# Reshaping a nanobody against archaeal translation initiation factor 1A

A glutamine in a loop of archaeal translation initiation factor 1A meets every binding loop of the starting nanobody: CDR1, CDR2 and CDR3. The rest of the site combines acidic residues with a hydrophobic patch. All structures here are predictions, and each effect on binding is computed from them rather than measured.

Target sequence: MGKRQIKNESALKKIKLPETQEEMFGRVIKMMGGENVMVKCSDNIARRGRIRGKLKRRVWIRDNDVVIIAPWEFGKEQRGDILWRYTLPQVDWLKQNKYIPLDF

Starting nanobody: QVQLVESGGGLVQAGGSLRLSCAASGATFSTLAMTWFRQAPGKEREFVAAVRSSGGSTTYLPSVKGRFTISRDNAKNTVYLQMSSLKPEDTAVYYCGGVRPGAFYTPAFIDYWGQGTQVTVSS

Here is the predicted structure of the unmutated complex.
Amino acid sequence: MGKRQIKNESALKKIKLPETQEEMFGRVIKMMGGENVMVKCSDNIARRGRIRGKLKRRVWIRDNDVVIIAPWEFGKEQRGDILWRYTLPQVDWLKQNKYIPLDF
Amino acid sequence: QVQLVESGGGLVQAGGSLRLSCAASGATFSTLAMTWFRQAPGKEREFVAAVRSSGGSTTYLPSVKGRFTISRDNAKNTVYLQMSSLKPEDTAVYYCGGVRPGAFYTPAFIDYWGQGTQVTVSS
């Protein structure tokens, strides 16, 4: 039996992906304290990401983690909410399936 | 599938201005981030600017920030690049690109490309 091919992105419900332009991938580049991290986002903008309480209780976010961030649309500050954190195997999957660059 | 057609390129003197347009056809324009890239002779395509579908959020190549402005009109399915204070090093073919959510603004991740429009800036 060969490797399973996933033909429809909706069949990937176990791995969270950005679904609207209000969501993007990012990499944590610096812990900032106070449940905040600096995230280099896929659009090349660094944003201060807020870790929501539910996510904080489920996972520990560290430098170099890959995350989903939802930028805030109001104000001039570059900020957003952290929606998800990927495990290393999930990051490898994202790279292999061309959702993020191999050198990300 | 989305089709993109650029226009507005031409010859302009250094210090001048030019407005590029990219008309899109297809049902998914409003869900795409829209981008501009450029390619000078002998060089790789280079990211220039992007604007997200939610409006207002823009990203620029540092060397063009403050001189170029990207905007979009979702009612007309059109994205614009207003270029001012043009320099000879801005000479390139300019390409419009569309990308799905999760946008990495690199050529490998652009889902739709236009055919390009030439911009030539003389000294």

Numbering is sequential along each chain, not an antibody scheme, and swaps always belong to the binder.

## CDR3 and its partners in CDR1

What happens when CDR3 receives P101Y and F109V?

Prediction: Computed binding goes down sharply, and the starting design remains the running best. Binder P101 rests against target E19, T20 and Q21, while binder F109 covers target K98, Y99, I100 and P101. The variant has no reliable pose. Lost proline rigidity or valine's shorter reach could be responsible.

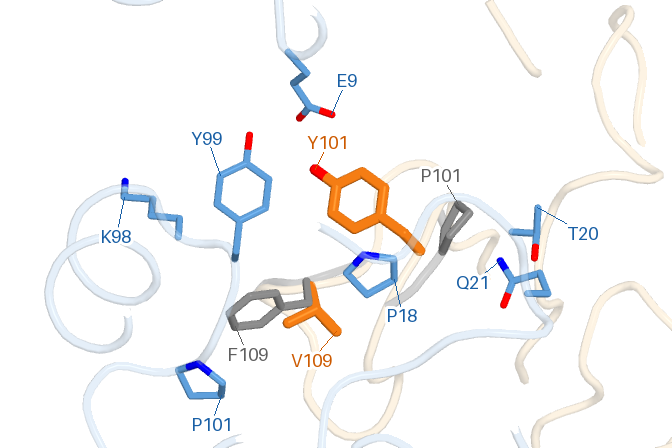
P101Y and F109V are laid onto the earlier pose near target Q21 and Y99, with old side chains gray, new ones orange and target residues blue. Each close-up shows one of several predicted models, with close polar atoms joined by dashes; the discussion ignores those that don't recur across predictions.

How does P101G fare alone?

Prediction: This swap is predicted to be strongly deleterious and is dropped. Glycine removes the ring that lies along target E19 to Q21, and the binder can no longer be placed with confidence. Proline probably supplies both packing and a restrained CDR3 backbone.

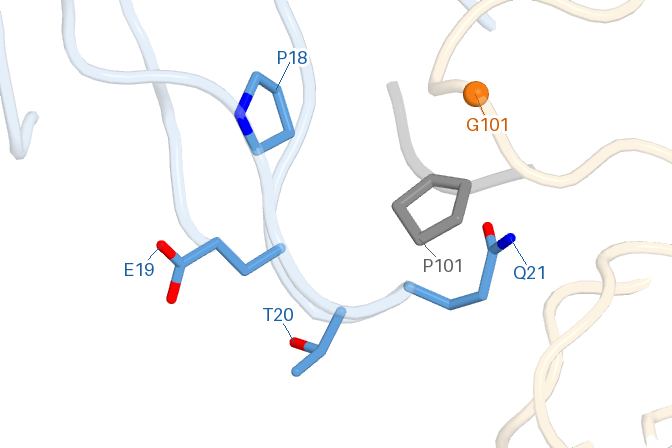
P101G is laid onto the earlier pose beside target E19, T20 and Q21.

What follows from pairing L32P in CDR1 with F109Y in CDR3?

Prediction: The modelled interaction gets stronger, making this variant the running best. Binder Y109 keeps the aromatic packing and adds hydrogen bonding to the backbone of target K98 and I100, which suits a ring tipped with a hydroxyl. Binder P32 sits against target Q21, which leucine only grazes.

Elsewhere, binder R52 gains a hydrogen bond to the target E22 backbone, while binder T31 loses its bond to target Q21, binder S53 its packing there, and binder P101 its contact with target E19. This comparison cannot divide the credit between the swaps.

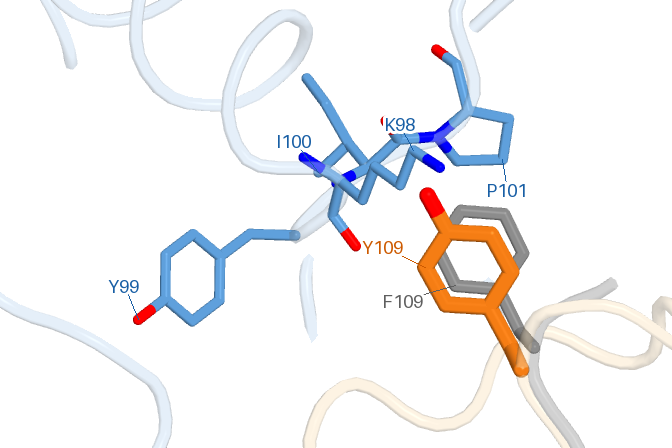
F109Y is shown with target K98, Y99, I100 and P101.

What do G102P and Y105M do together in CDR3?

Prediction: Computed binding falls steeply, so neither is kept. In the running best, the backbone of binder G102 hydrogen-bonds to target S42, and binder Y105 leans on target D43. No dependable pose emerges after the swaps. Proline lacks an amide hydrogen and restricts backbone angles, so it may disrupt this turn, though losing the tyrosine could also matter.

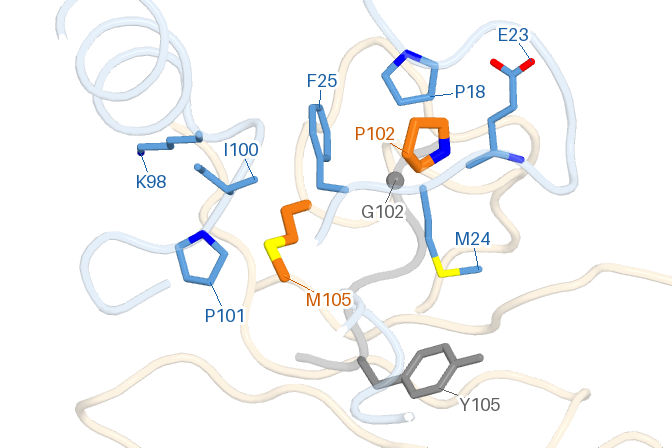
G102P and Y105M appear with target residues including M24, F25 and I100.

## CDR2 and the CDR3 aromatics

How does the complex respond to R52S in CDR2?

Prediction: The modelled interaction gets much weaker, and arginine stays. Binder R52 hydrogen-bonds to the backbone of target Q21 and E22, lies against target M24 and forms a salt bridge with target D43, despite the like charge of target R47 nearby. Serine, which yields no trustworthy pose, is presumably too short for these contacts and lacks the charge.

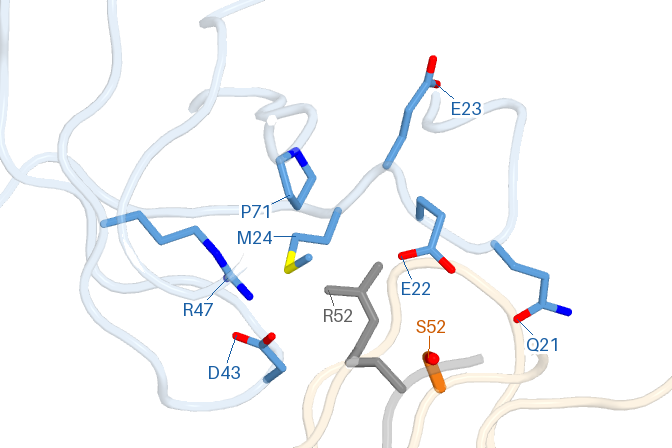
R52S is shown among target Q21, E22, M24, D43 and R47.

What is the effect of Y105F with Y109G in CDR3?

Prediction: The pair is predicted to be highly deleterious and is discarded. One swap removes a hydroxyl from the ring beside target D43, and the other deletes the side chain spanning target K98 to P101. The deletion looks more drastic, but the pose is uncertain and neither change is isolated.

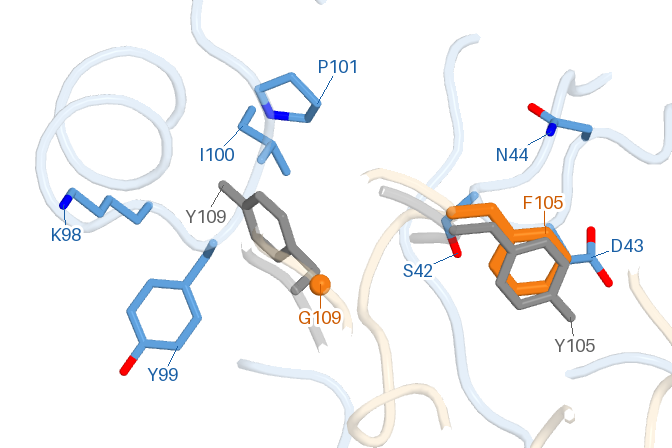
Y105F and Y109G appear with target S42 to N44 and K98 to P101.

What does R52Q do to the interface?

Prediction: Computed binding goes far down, leaving the running best unchanged. Glutamine is longer than serine and can donate hydrogen bonds, yet it too gives no credible pose. A neutral amide apparently cannot replace an arginine that links the target's Q21–E22 backbone to its D43.

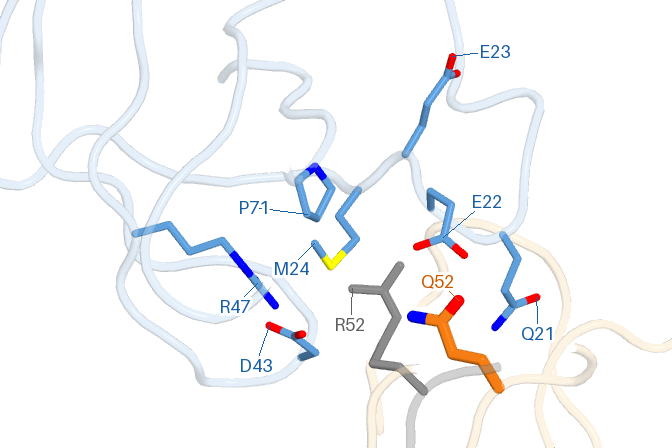
R52Q is drawn with target Q21, E22, M24 and D43.

How does Y105K fare beside target D43?

Prediction: The modelled interaction weakens greatly, so tyrosine is retained. Lysine could in principle pair with the aspartate, but no reliable complex supports that. The broad ring may offer packing or loop support that a flexible, charged chain cannot.

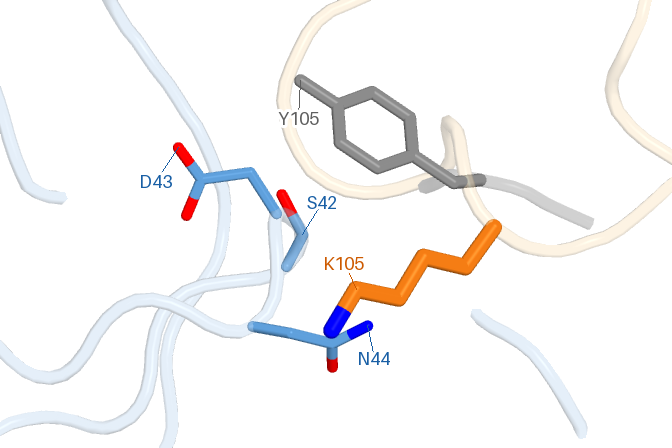
Y105K is laid onto the earlier pose near target S42, D43 and N44.

What happens with S57L in CDR2?

Prediction: Computed binding drops a long way, and the swap is set aside. Binder S57 only brushes target I45, R47 and Q78, whereas leucine settles against target P71. These contacts do not explain the loss, but they show that added packing need not improve a design.

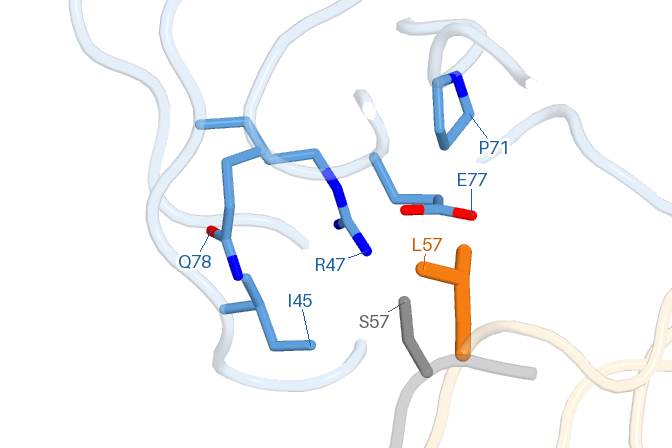
S57L is shown with target I45, R47, P71 and Q78.

What follows from Y109L in CDR3?

Prediction: Leucine is predicted to be strongly deleterious and is not adopted. Tyrosine lies across target K98 to P101 and bonds to the backbone there, while the variant cannot be placed reliably. Hydrophobicity alone seems insufficient, as leucine has neither the flat ring nor the hydroxyl.

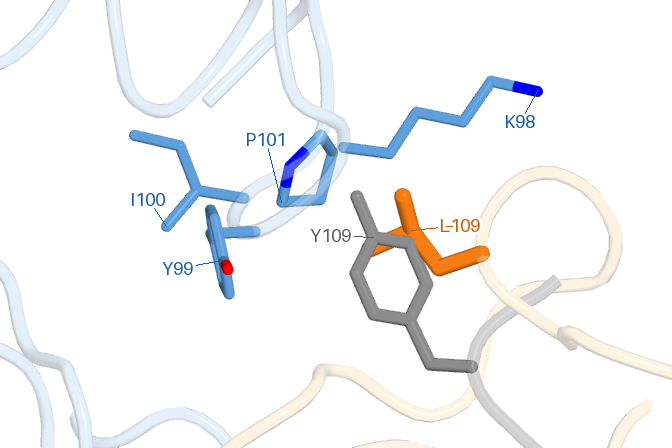
Y109L appears against target K98, Y99, I100 and P101.

How does R52K compare with the running best?

Prediction: The modelled interaction is far weaker, and arginine again stays. Lysine preserves the positive charge that complements target D43, yet its pose is unresolved. Taken with serine and glutamine, this suggests that the site needs arginine's reach and branched guanidinium group, which can engage a carboxylate and backbone carbonyls together.

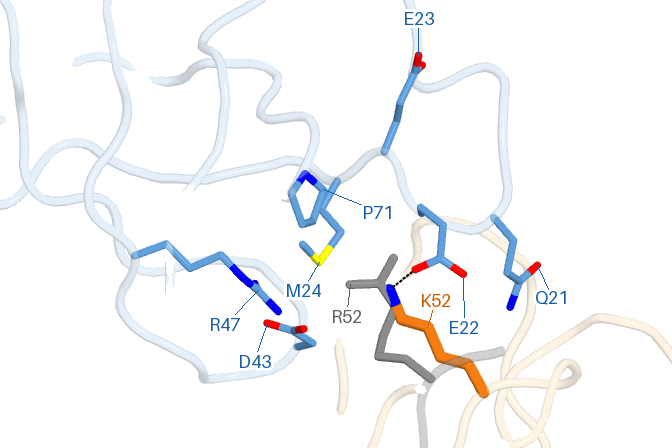
R52K is shown near target Q21, E22, D43 and R47.

## Around target Q21 and the rim

What does P32N do in CDR1?

Prediction: Computed binding goes down heavily, so proline is kept. Its packing against target Q21 dwindles to a glancing contact with asparagine. Binder P101 gains contact with target T20, but hydrogen bonds disappear between binder A103 and target S42 and between binder Y109 and target K98. Proline may therefore help seat CDR3 as well.

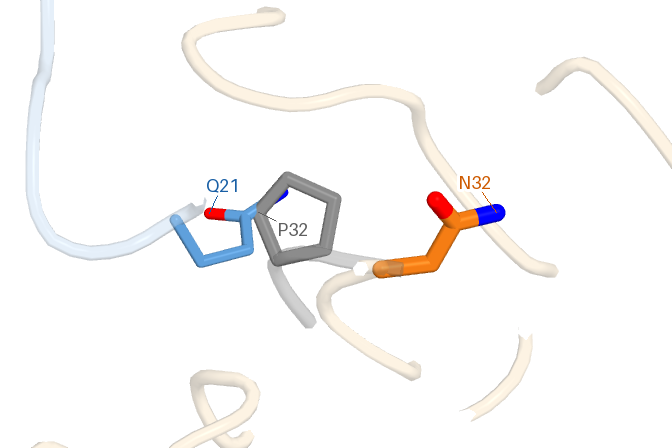
P32N is drawn beside target Q21.

What comes of G55K in CDR2 with R100W in CDR3?

Prediction: Together they are predicted to be severely deleterious, and both are dropped. Binder G55 and R100 only skim target E73 and K98, respectively, and the variant has no convincing pose. Such light contacts leave the loss unexplained, and neither swap can be singled out.

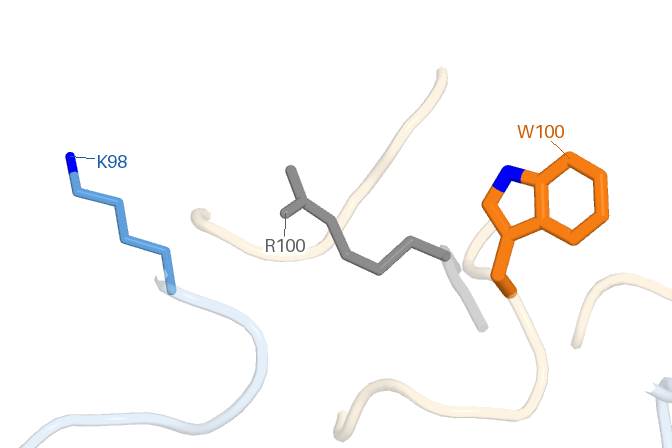
R100W is laid onto the earlier pose beside target K98.

How do S30D and T31A fare in CDR1?

Prediction: The modelled interaction gets weaker, and the running best stands. Binder S30 hydrogen-bonds to target Q21 through its side chain, whereas aspartate does so through its backbone. Binder position 31 hardly meets that glutamine either way. Losing the serine hydroxyl or adding negative charge near an acidic loop may hurt, although T31A could contribute.

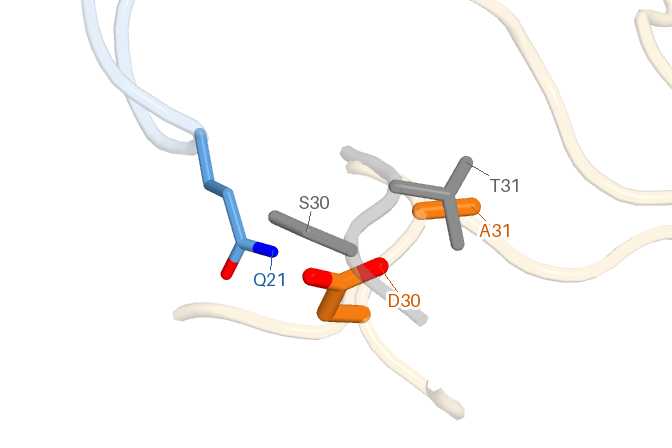
S30D and T31A are shown with target Q21.

What is the effect of S54H in CDR2?

Prediction: The swap is predicted to be roughly neutral and is not carried forward. Histidine keeps serine's contact with target E22 and adds packing and a hydrogen bond to target Q21. Meanwhile binder P32 loses its packing on the same glutamine, so the gain and loss may cancel.

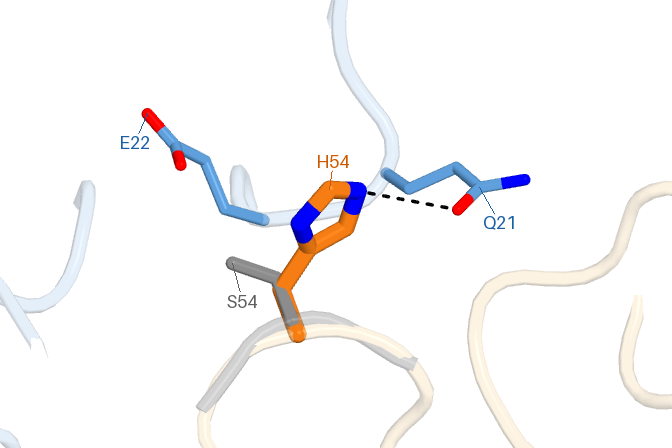
S54H appears beside target Q21 and E22.

What happens with G55L in CDR2?

Prediction: Computed binding goes up, and G55L joins L32P and F109Y in the running best. Glycine scarcely reaches target E73, but leucine nestles against target E22, P71 and E77. It probably fills unused space, since a proline ring and the carbon stems of glutamates offer nonpolar surface even in an acidic region.

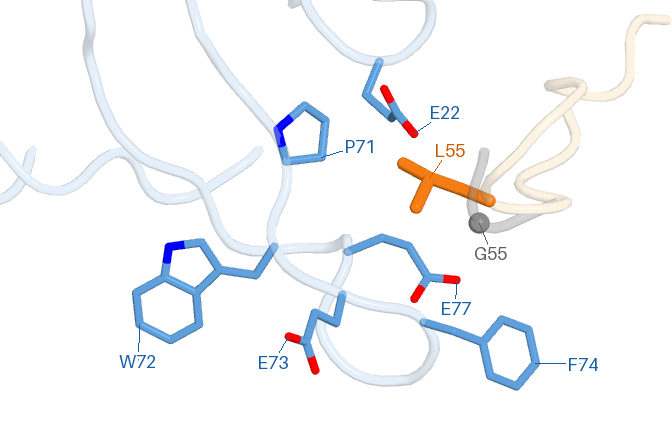
G55L is shown with target E22, P71, E73 and E77.

How does P32L, restoring the original CDR1 residue, fare in this background?

Prediction: The modelled interaction gets much weaker, so proline remains. Either residue makes only faint contact with target Q21 here, and the changes lie elsewhere. Binder S30 loses its hydrogen bond to target Q21, and binder S54 and L55 lose packing on target E22 and P71, respectively.

New contacts from binder T31 and R52 to target Q21, and from binder T59 to target I45, evidently do not compensate. This reversal isolates a contribution from proline. Together with P32N, it suggests that the ring works mainly by shaping the loop.

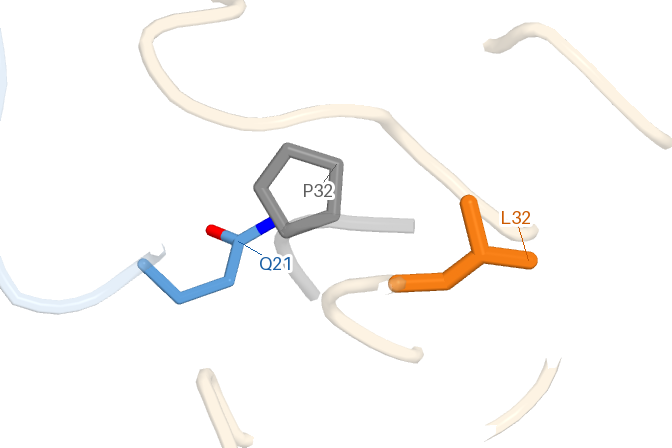
P32L is shown near target Q21, with the old binder laid onto the new pose.

## The whole interface

The best design overall carries L32P, G55L and F109Y. Its computed binding is far stronger than that of the starting nanobody, and its interface is predicted with moderate confidence.

Final nanobody: QVQLVESGGGLVQAGGSLRLSCAASGATFSTPAMTWFRQAPGKEREFVAAVRSSLGSTTYLPSVKGRFTISRDNAKNTVYLQMSSLKPEDTAVYYCGGVRPGAFYTPAYIDYWGQGTQVTVSS

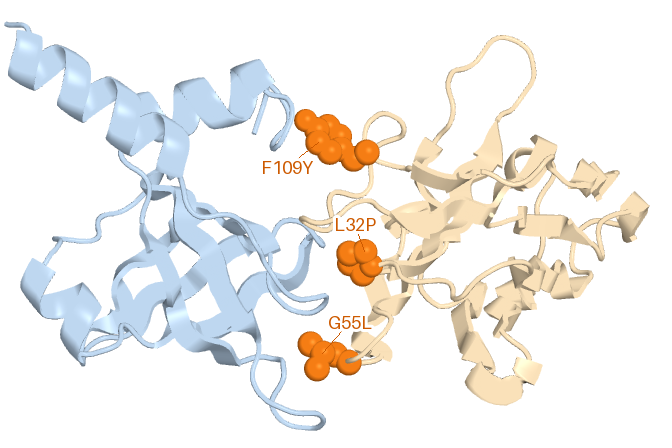
The final complex shows the target in pale blue and the binder in pale orange, with the side chains changed by L32P, G55L and F109Y as orange spheres.

In the binder's CDR2, the predictions favor arginine at 52 to link the target's Q21–E22 backbone with its D43, and leucine at 55 to cover the surface around target P71. In CDR1 they favor proline at 32, probably for loop shape, and more tentatively serine at 30 to bond with target Q21.

In CDR3 they favor tyrosine at 109 along target K98 to P101, although its advantage over phenylalanine is never isolated. They also favor keeping binder P101, and binder Y105 against target D43. The backbone of binder G102 and A103 bonds to target S42, while binder F104 occupies the hydrophobic patch formed by target F25, I100, P101 and F104, roles that no single swap tests.

The predictions argue against replacing binder R52, even with lysine, trading the CDR3 tyrosines for nonaromatic chains, removing the prolines at binder 32 and 101, or placing leucine at binder 57. Against this target, matching a charge or adding a contact appears to be too little unless the side chain's shape also fits.